User: The target is a putative quinol monooxygenase from Frankia: MSVVVVAVLKPLPERRAQVRAAFEAAFPLVHEQDAGCELYALHENDDEFVIVEKWTSEDLLDEHGTSAAMKTLVSGLDGGLAEAPVIRRLRAIPLGTASQGQL

The starting binder is this nanobody: QVQLQESGGGLVQPGGSLRLSCAASGTPLSPFIVGWYRQAPGKERELVASIILGTSKKYAESVEGRFTISRDNVKNTLYLQMNSLKPEDTAMYYCRDSFSDSWGQGTQVTVSS

Where do they meet?

Expert: The structures and binding effects described here all come from computation, and none is an experimental result. Numbering runs sequentially along each chain, with no antibody scheme.

The site spans helices, loops and a strand of the target. In the binder's CDR1, Pro31 rests against target Thr66 and Val74, Phe32 against Pro85 and Ile87, and Ile33 against Pro85. In CDR2, Ile52 meets target Ala84, Leu53 meets Val74, Leu77 and Leu81, and Thr55 hydrogen-bonds to Asp78. In CDR3, Phe99 lies among target Leu61, His64, Gly65, Met70 and Ile87, with a backbone hydrogen bond to Arg89.

User: What does the binder change Ser98→Ile do in the first round?

Expert: It is expected to hurt, so the starting design remains the running best. This CDR3 serine has no steady contact with the target, yet with isoleucine the binder cannot be placed reliably. Perhaps the branched side chain disturbs the loop.

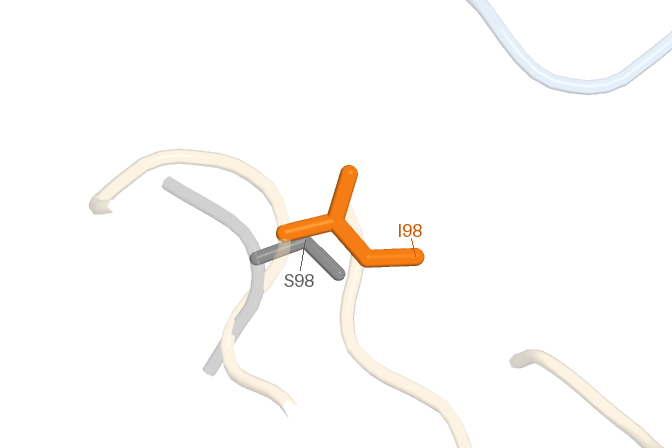
Ser98→Ile, with the old side chain gray and the new one orange; target residues, blue in close-ups, are too distant to appear here. Here and below, any dashes link polar atoms that lie close in one sampled model; the text counts only contacts that most of the models share.

User: And Ser30→Leu?

Expert: No real difference is expected, and serine stays. Either residue at this CDR1 position only grazes target Gly65 and Thr66, so leucine seems to find little surface to bury itself against.

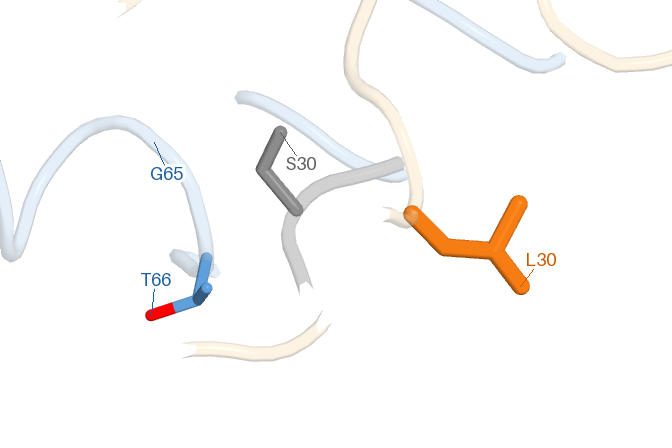
Ser30→Leu beside target Gly65 and Thr66.

User: What about Leu53→Ser/Gly54→Asp/Ser100→Arg?

Expert: Together they are expected to help, and this becomes the running best. In CDR2, Ser53 trades leucine's hydrophobic contacts for a hydrogen bond to target Asp78. Asp54 also reaches Asp78, despite their like charges, where glycine had no steady partner. In CDR3, Arg100 turns a glancing contact into a hydrogen bond with the backbone of target Asp62.

Elsewhere, binder Phe32 gains target Met70 and Val74, and binder Ile33 gains Ile87. No single change can take the credit.

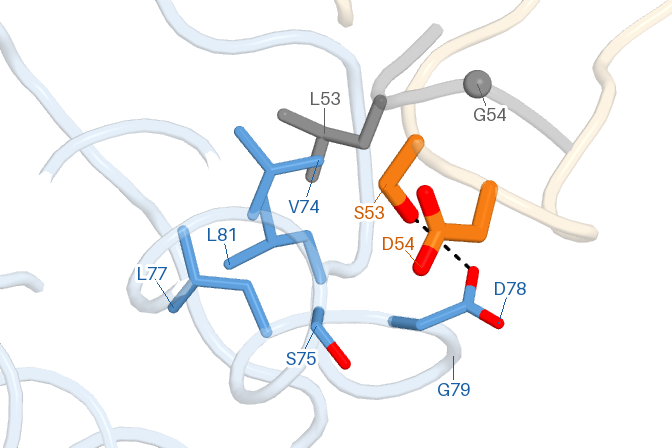
Leu53→Ser/Gly54→Asp with target Val74, Leu77, Asp78 and Leu81.

User: How does Ile52→Leu fare?

Expert: This swap is expected to hurt and is dropped. Isoleucine touches target Glu83 and Ala84, while leucine keeps only Ala84. Binder Asp54 and Ser56 also lose their contacts with target Asp78, suggesting that moving the side chain's branch point unsettles CDR2.

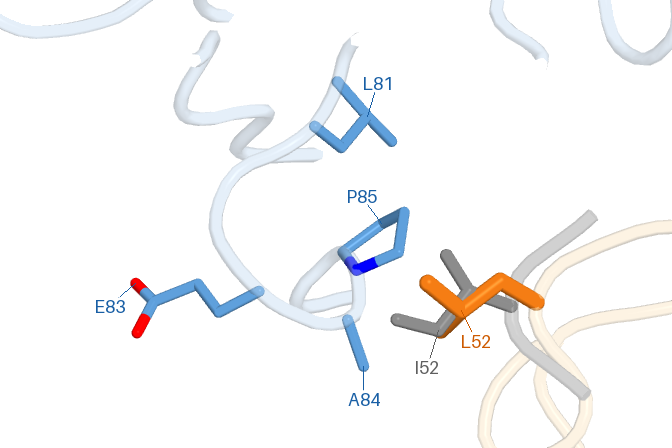
Ile52→Leu near target Leu81, Glu83, Ala84 and Pro85.

User: What happens with Phe99→Leu?

Expert: It is expected to hurt badly, so phenylalanine stays. The ring lies between the target's helical residues and Ile87, and with leucine no dependable binding arrangement emerges. This design appears to rely on the ring's broad contact.

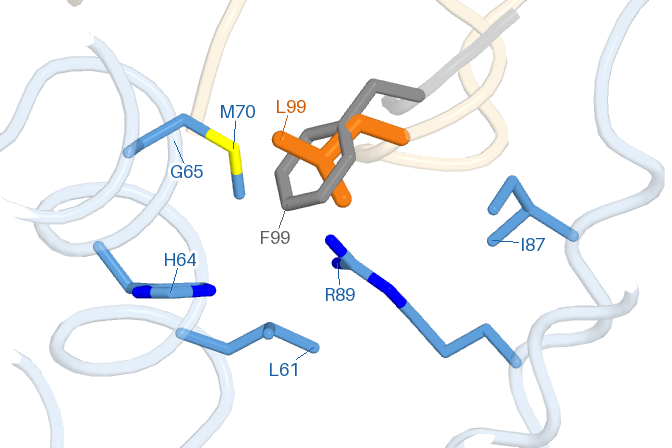
Phe99→Leu among target Leu61, His64, Gly65, Met70 and Ile87.

User: And Ile52→Thr?

Expert: Threonine is expected to hurt a great deal and is not kept. It branches like isoleucine but is smaller and more polar, and the binder's placement becomes uncertain. The spot by target Glu83 and Ala84 probably favors both isoleucine's shape and its hydrophobic bulk.

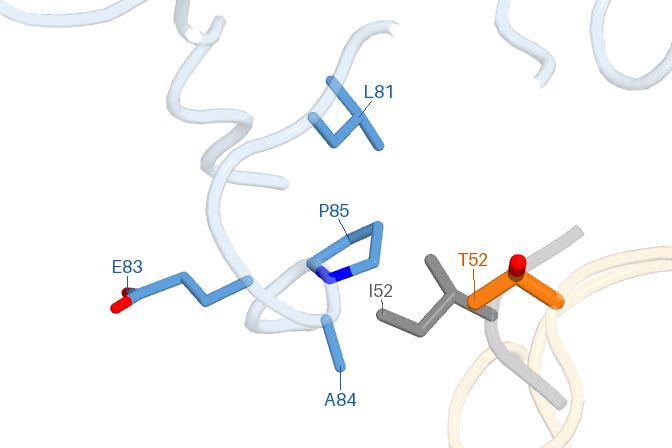
Ile52→Thr near target Leu81, Glu83, Ala84 and Pro85.

User: What does Phe99→Asn do?

Expert: The running best stands, as this is expected to hurt severely. No trustworthy complex is predicted. A short polar amide is plausibly a poor substitute for a ring beside target Leu61, Met70 and Ile87.

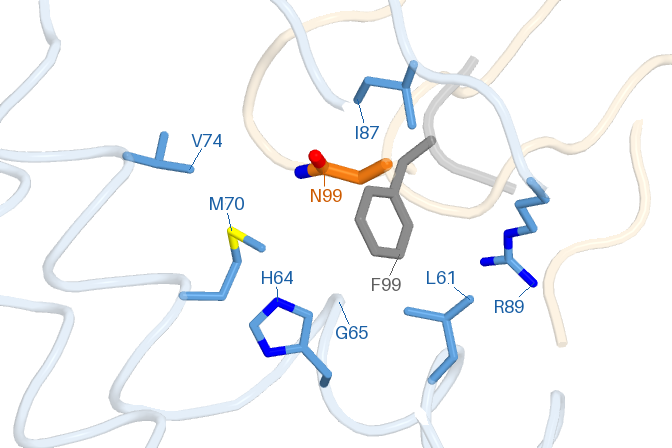
Phe99→Asn among target Leu61, His64, Met70 and Ile87.

User: How about Ile33→Pro in CDR1?

Expert: Proline is expected to hurt, and isoleucine stays. The position keeps target Ala84 and Pro85 but loses Ile87, as does binder Phe32. The binder shifts, and its new contacts, including a salt bridge from Lys58 to target Glu83, apparently fail to compensate.

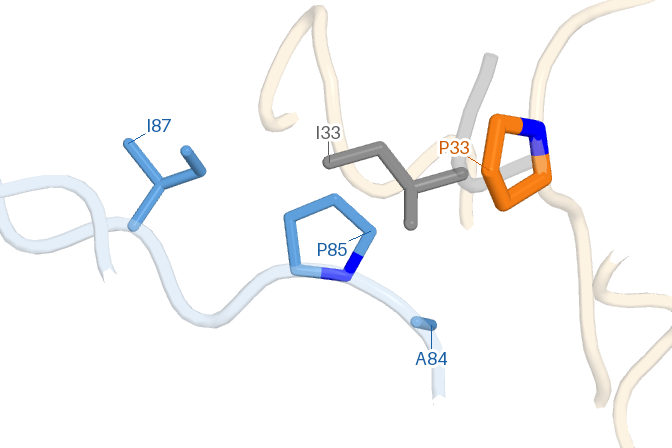
Ile33→Pro with target Ala84, Pro85 and Ile87.

User: And Ser56→Thr in CDR2?

Expert: It is expected neither to help nor to hurt, so it is not carried forward. Threonine keeps serine's backbone hydrogen bond to target Asp78 and adds bonds to Asp78 and the backbone of Gly79. Such bonds compete with water, which may be why they bring no gain.

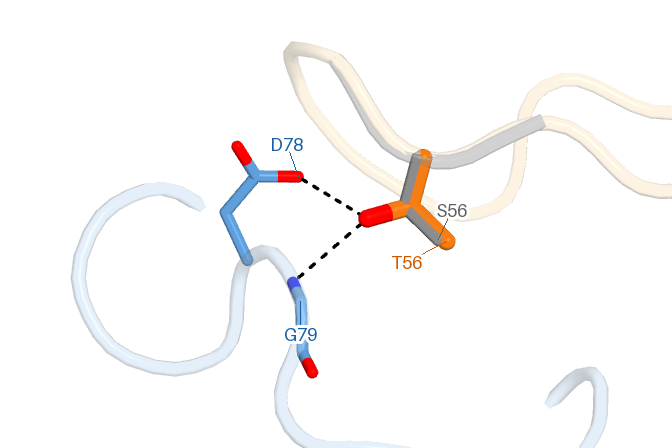
Ser56→Thr beside target Asp78 and Gly79.

User: What comes of Phe32→Trp/Ser56→His/Phe99→Val?

Expert: The combination is expected to hurt greatly and is discarded. Before the changes, both phenylalanines touch target Met70 and Ile87, and Ser56 bonds to target Asp78. Afterward the binder has no reliable placement. With all three CDRs altered, the loss cannot be pinned on one.

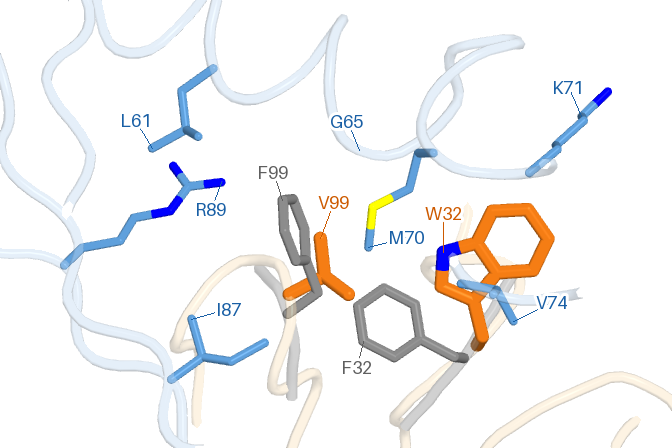
Phe32→Trp/Phe99→Val with target Leu61, Met70, Val74 and Ile87.

User: What about Thr55→Asp?

Expert: That is expected to hurt, so threonine remains. Thr55 hydrogen-bonds to target Asp78 through both backbone and side chain, whereas aspartate hardly reaches it, and binder Asp54 loses touch with it too. Replacing a hydroxyl donor with a negative charge likely removes a good partner for the target's carboxylate.

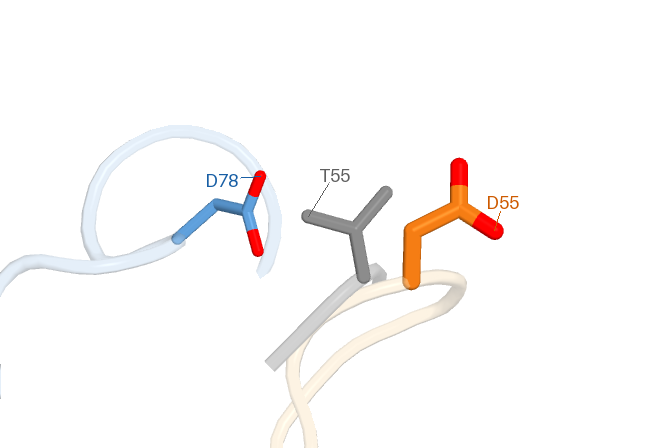
Thr55→Asp beside target Asp78.

User: And Lys58→Leu?

Expert: Leucine is expected to help and joins the running best. Lysine at this CDR2 position has no lasting contact, while leucine lies against target Glu83 and Ala84, plausibly covering their nonpolar parts.

The binder also shifts. Its Pro31 meets target Thr66 and its Arg100 forms a salt bridge with target Asp62, though its Arg96 nears the like-charged target Arg88. Binder Phe32 and Ile33 lose target Ile87, and Ser53 loses its bond to Asp78. The gain may reflect this whole rearrangement.

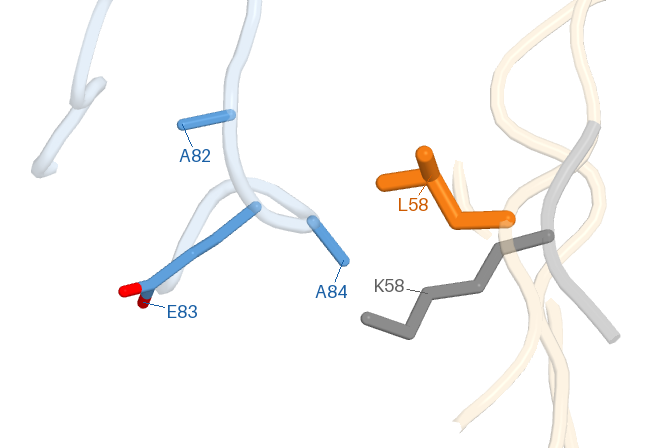
Lys58→Leu with target Ala82, Glu83 and Ala84.

User: How does Phe32→Leu do?

Expert: It is expected to hurt sharply and is rejected. Phenylalanine spans target Met70 and Val74, but leucine reaches only Val74. Binder Arg100 loses its salt bridge and binder Asp101 its contact with target Arg88, although CDR2 regains bonds to Asp78. A ring seems better suited to bridging this helical surface.

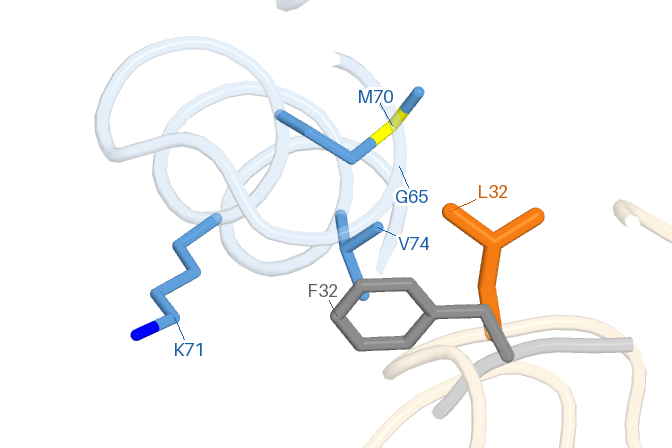
Phe32→Leu near target Gly65, Met70, Lys71 and Val74.

User: What about Ser56→Asp?

Expert: This change is expected to help, giving a new running best. Serine by now only brushes target Asp78. Aspartate sits against it and hydrogen-bonds to the backbone of target Gly79, while binder Phe32 gains target Lys71. The contacts explain this only partly, since two negative charges end up close together and threonine earlier reached Gly79 without benefit.

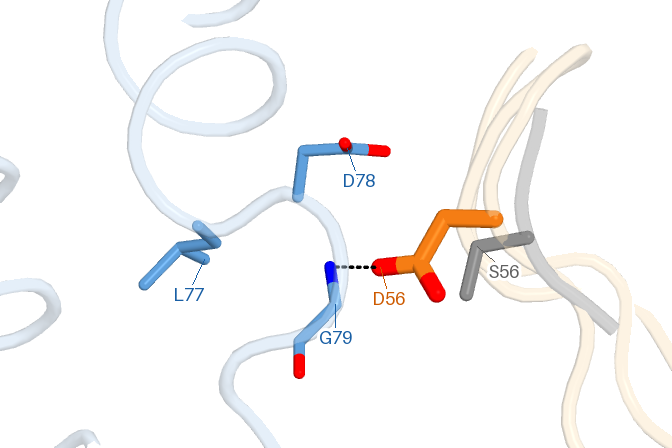
Ser56→Asp beside target Leu77, Asp78 and Gly79.

User: And a round with Asp56→Ser/Ser98→Val/Asp101→Asn?

Expert: These are expected to hurt heavily, and none is kept. Ser56 retains the contacts with target Asp78 and Gly79, and Val98 rests on target Ile87, which serine only skimmed. In CDR3, however, Asn101 loses aspartate's contacts with target Arg88 and Arg89, including a hydrogen bond to the Arg89 backbone. Removing a negative charge beside two arginines is a plausible cause, but this round does not isolate it.

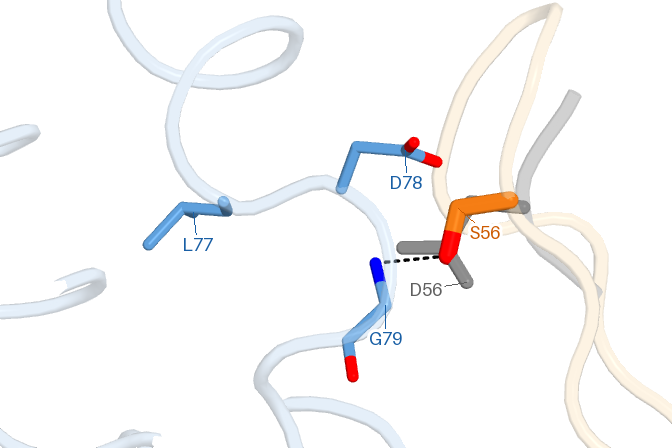
Asp56→Ser beside target Leu77, Asp78 and Gly79.

User: What does Ile33→Ala do?

Expert: Alanine is expected to hurt a lot, so the running best is unchanged. Isoleucine leans on target Pro85, and trimming it to a methyl group leaves the binder's position in doubt. Along with the proline result, this suggests a need for a sizeable hydrophobic side chain.

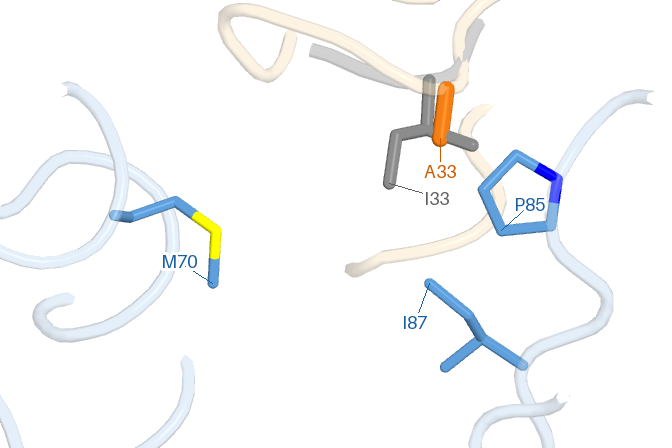
Ile33→Ala with target Met70, Pro85 and Ile87.

User: And Phe32→Tyr?

Expert: Tyrosine is expected to help and is carried forward. It keeps the ring against target Met70 and Val74 and gives up Lys71. No new bond appears for its hydroxyl, so the contacts do not account for the improvement.

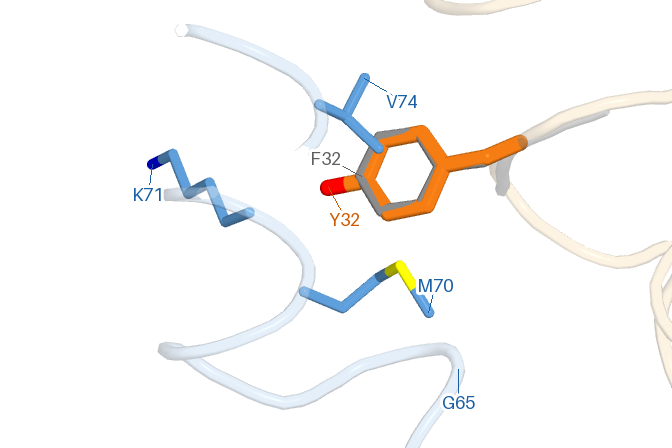
Phe32→Tyr near target Gly65, Met70, Lys71 and Val74.

User: What does Phe99→Leu do in this design?

Expert: Here it is expected to make little difference, and phenylalanine stays. Leucine keeps target Gly65 and the backbone hydrogen bond to Arg89, while losing Leu61, His64 and Met70. The same change was very costly earlier, so the changes adopted since may have made the binder less dependent on this ring.

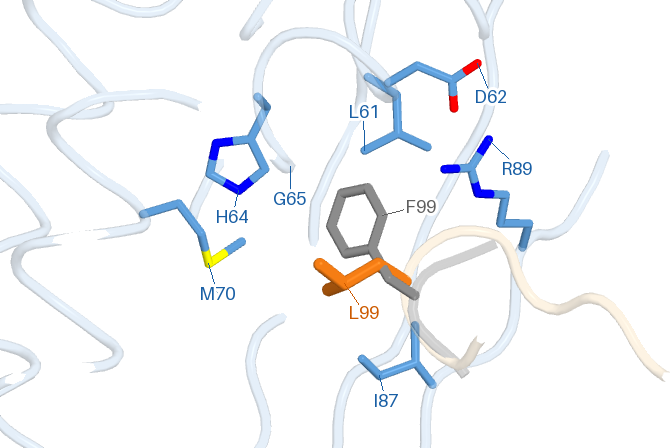
Phe99→Leu among target Leu61, His64, Gly65, Met70 and Arg89.

User: Which design is best overall?

Expert: The one carrying Phe32→Tyr/Leu53→Ser/Gly54→Asp/Ser56→Asp/Lys58→Leu/Ser100→Arg. It is predicted to bind far better than the starting nanobody, and its interface is modelled with confidence.

Its sequence is: QVQLQESGGGLVQPGGSLRLSCAASGTPLSPYIVGWYRQAPGKERELVASIISDTDKLYAESVEGRFTISRDNVKNTLYLQMNSLKPEDTAMYYCRDSFRDSWGQGTQVTVSS

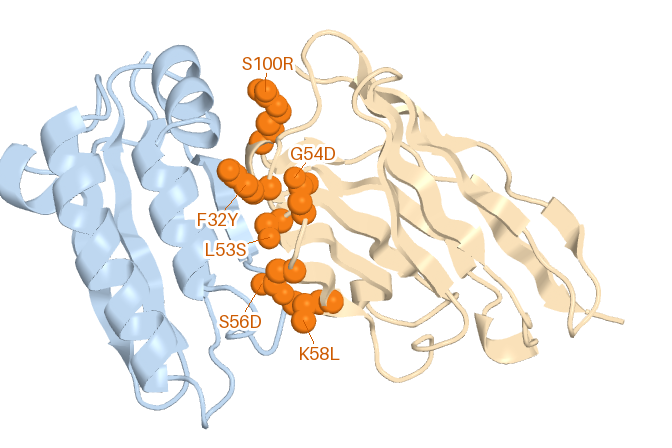
The whole final complex, with the target pale blue, the binder pale orange and side chains that differ from the start as orange spheres.

User: So what does this target want from a binder?

Expert: The predictions favor hydrophobic contacts supported by polar ones. In the binder's CDR1, that means an aromatic ring at 32, preferably tyrosine, across target Met70 and Val74, and isoleucine at 33 against Pro85. In CDR2, they favor Ile52 and Leu58 along target Glu83 and Ala84, Thr55 as a hydrogen-bond partner for Asp78, and Asp56 by Gly79.

In CDR3, the favored design sets Phe99 against target Leu61, His64, Gly65 and Met70, Arg100 opposite Asp62, and Asp101 beside Arg88 and Arg89. Support for binder Arg100 and Asp101, as for Ser53 and Asp54, comes only from combined changes.

The predictions argue against shrinking binder residues 32 or 33, replacing Ile52 even with similar side chains, and placing aspartate at 55 or isoleucine at 98. Phenylalanine is the safest choice at 99, where asparagine fares poorly and leucine is tolerated only in the final design.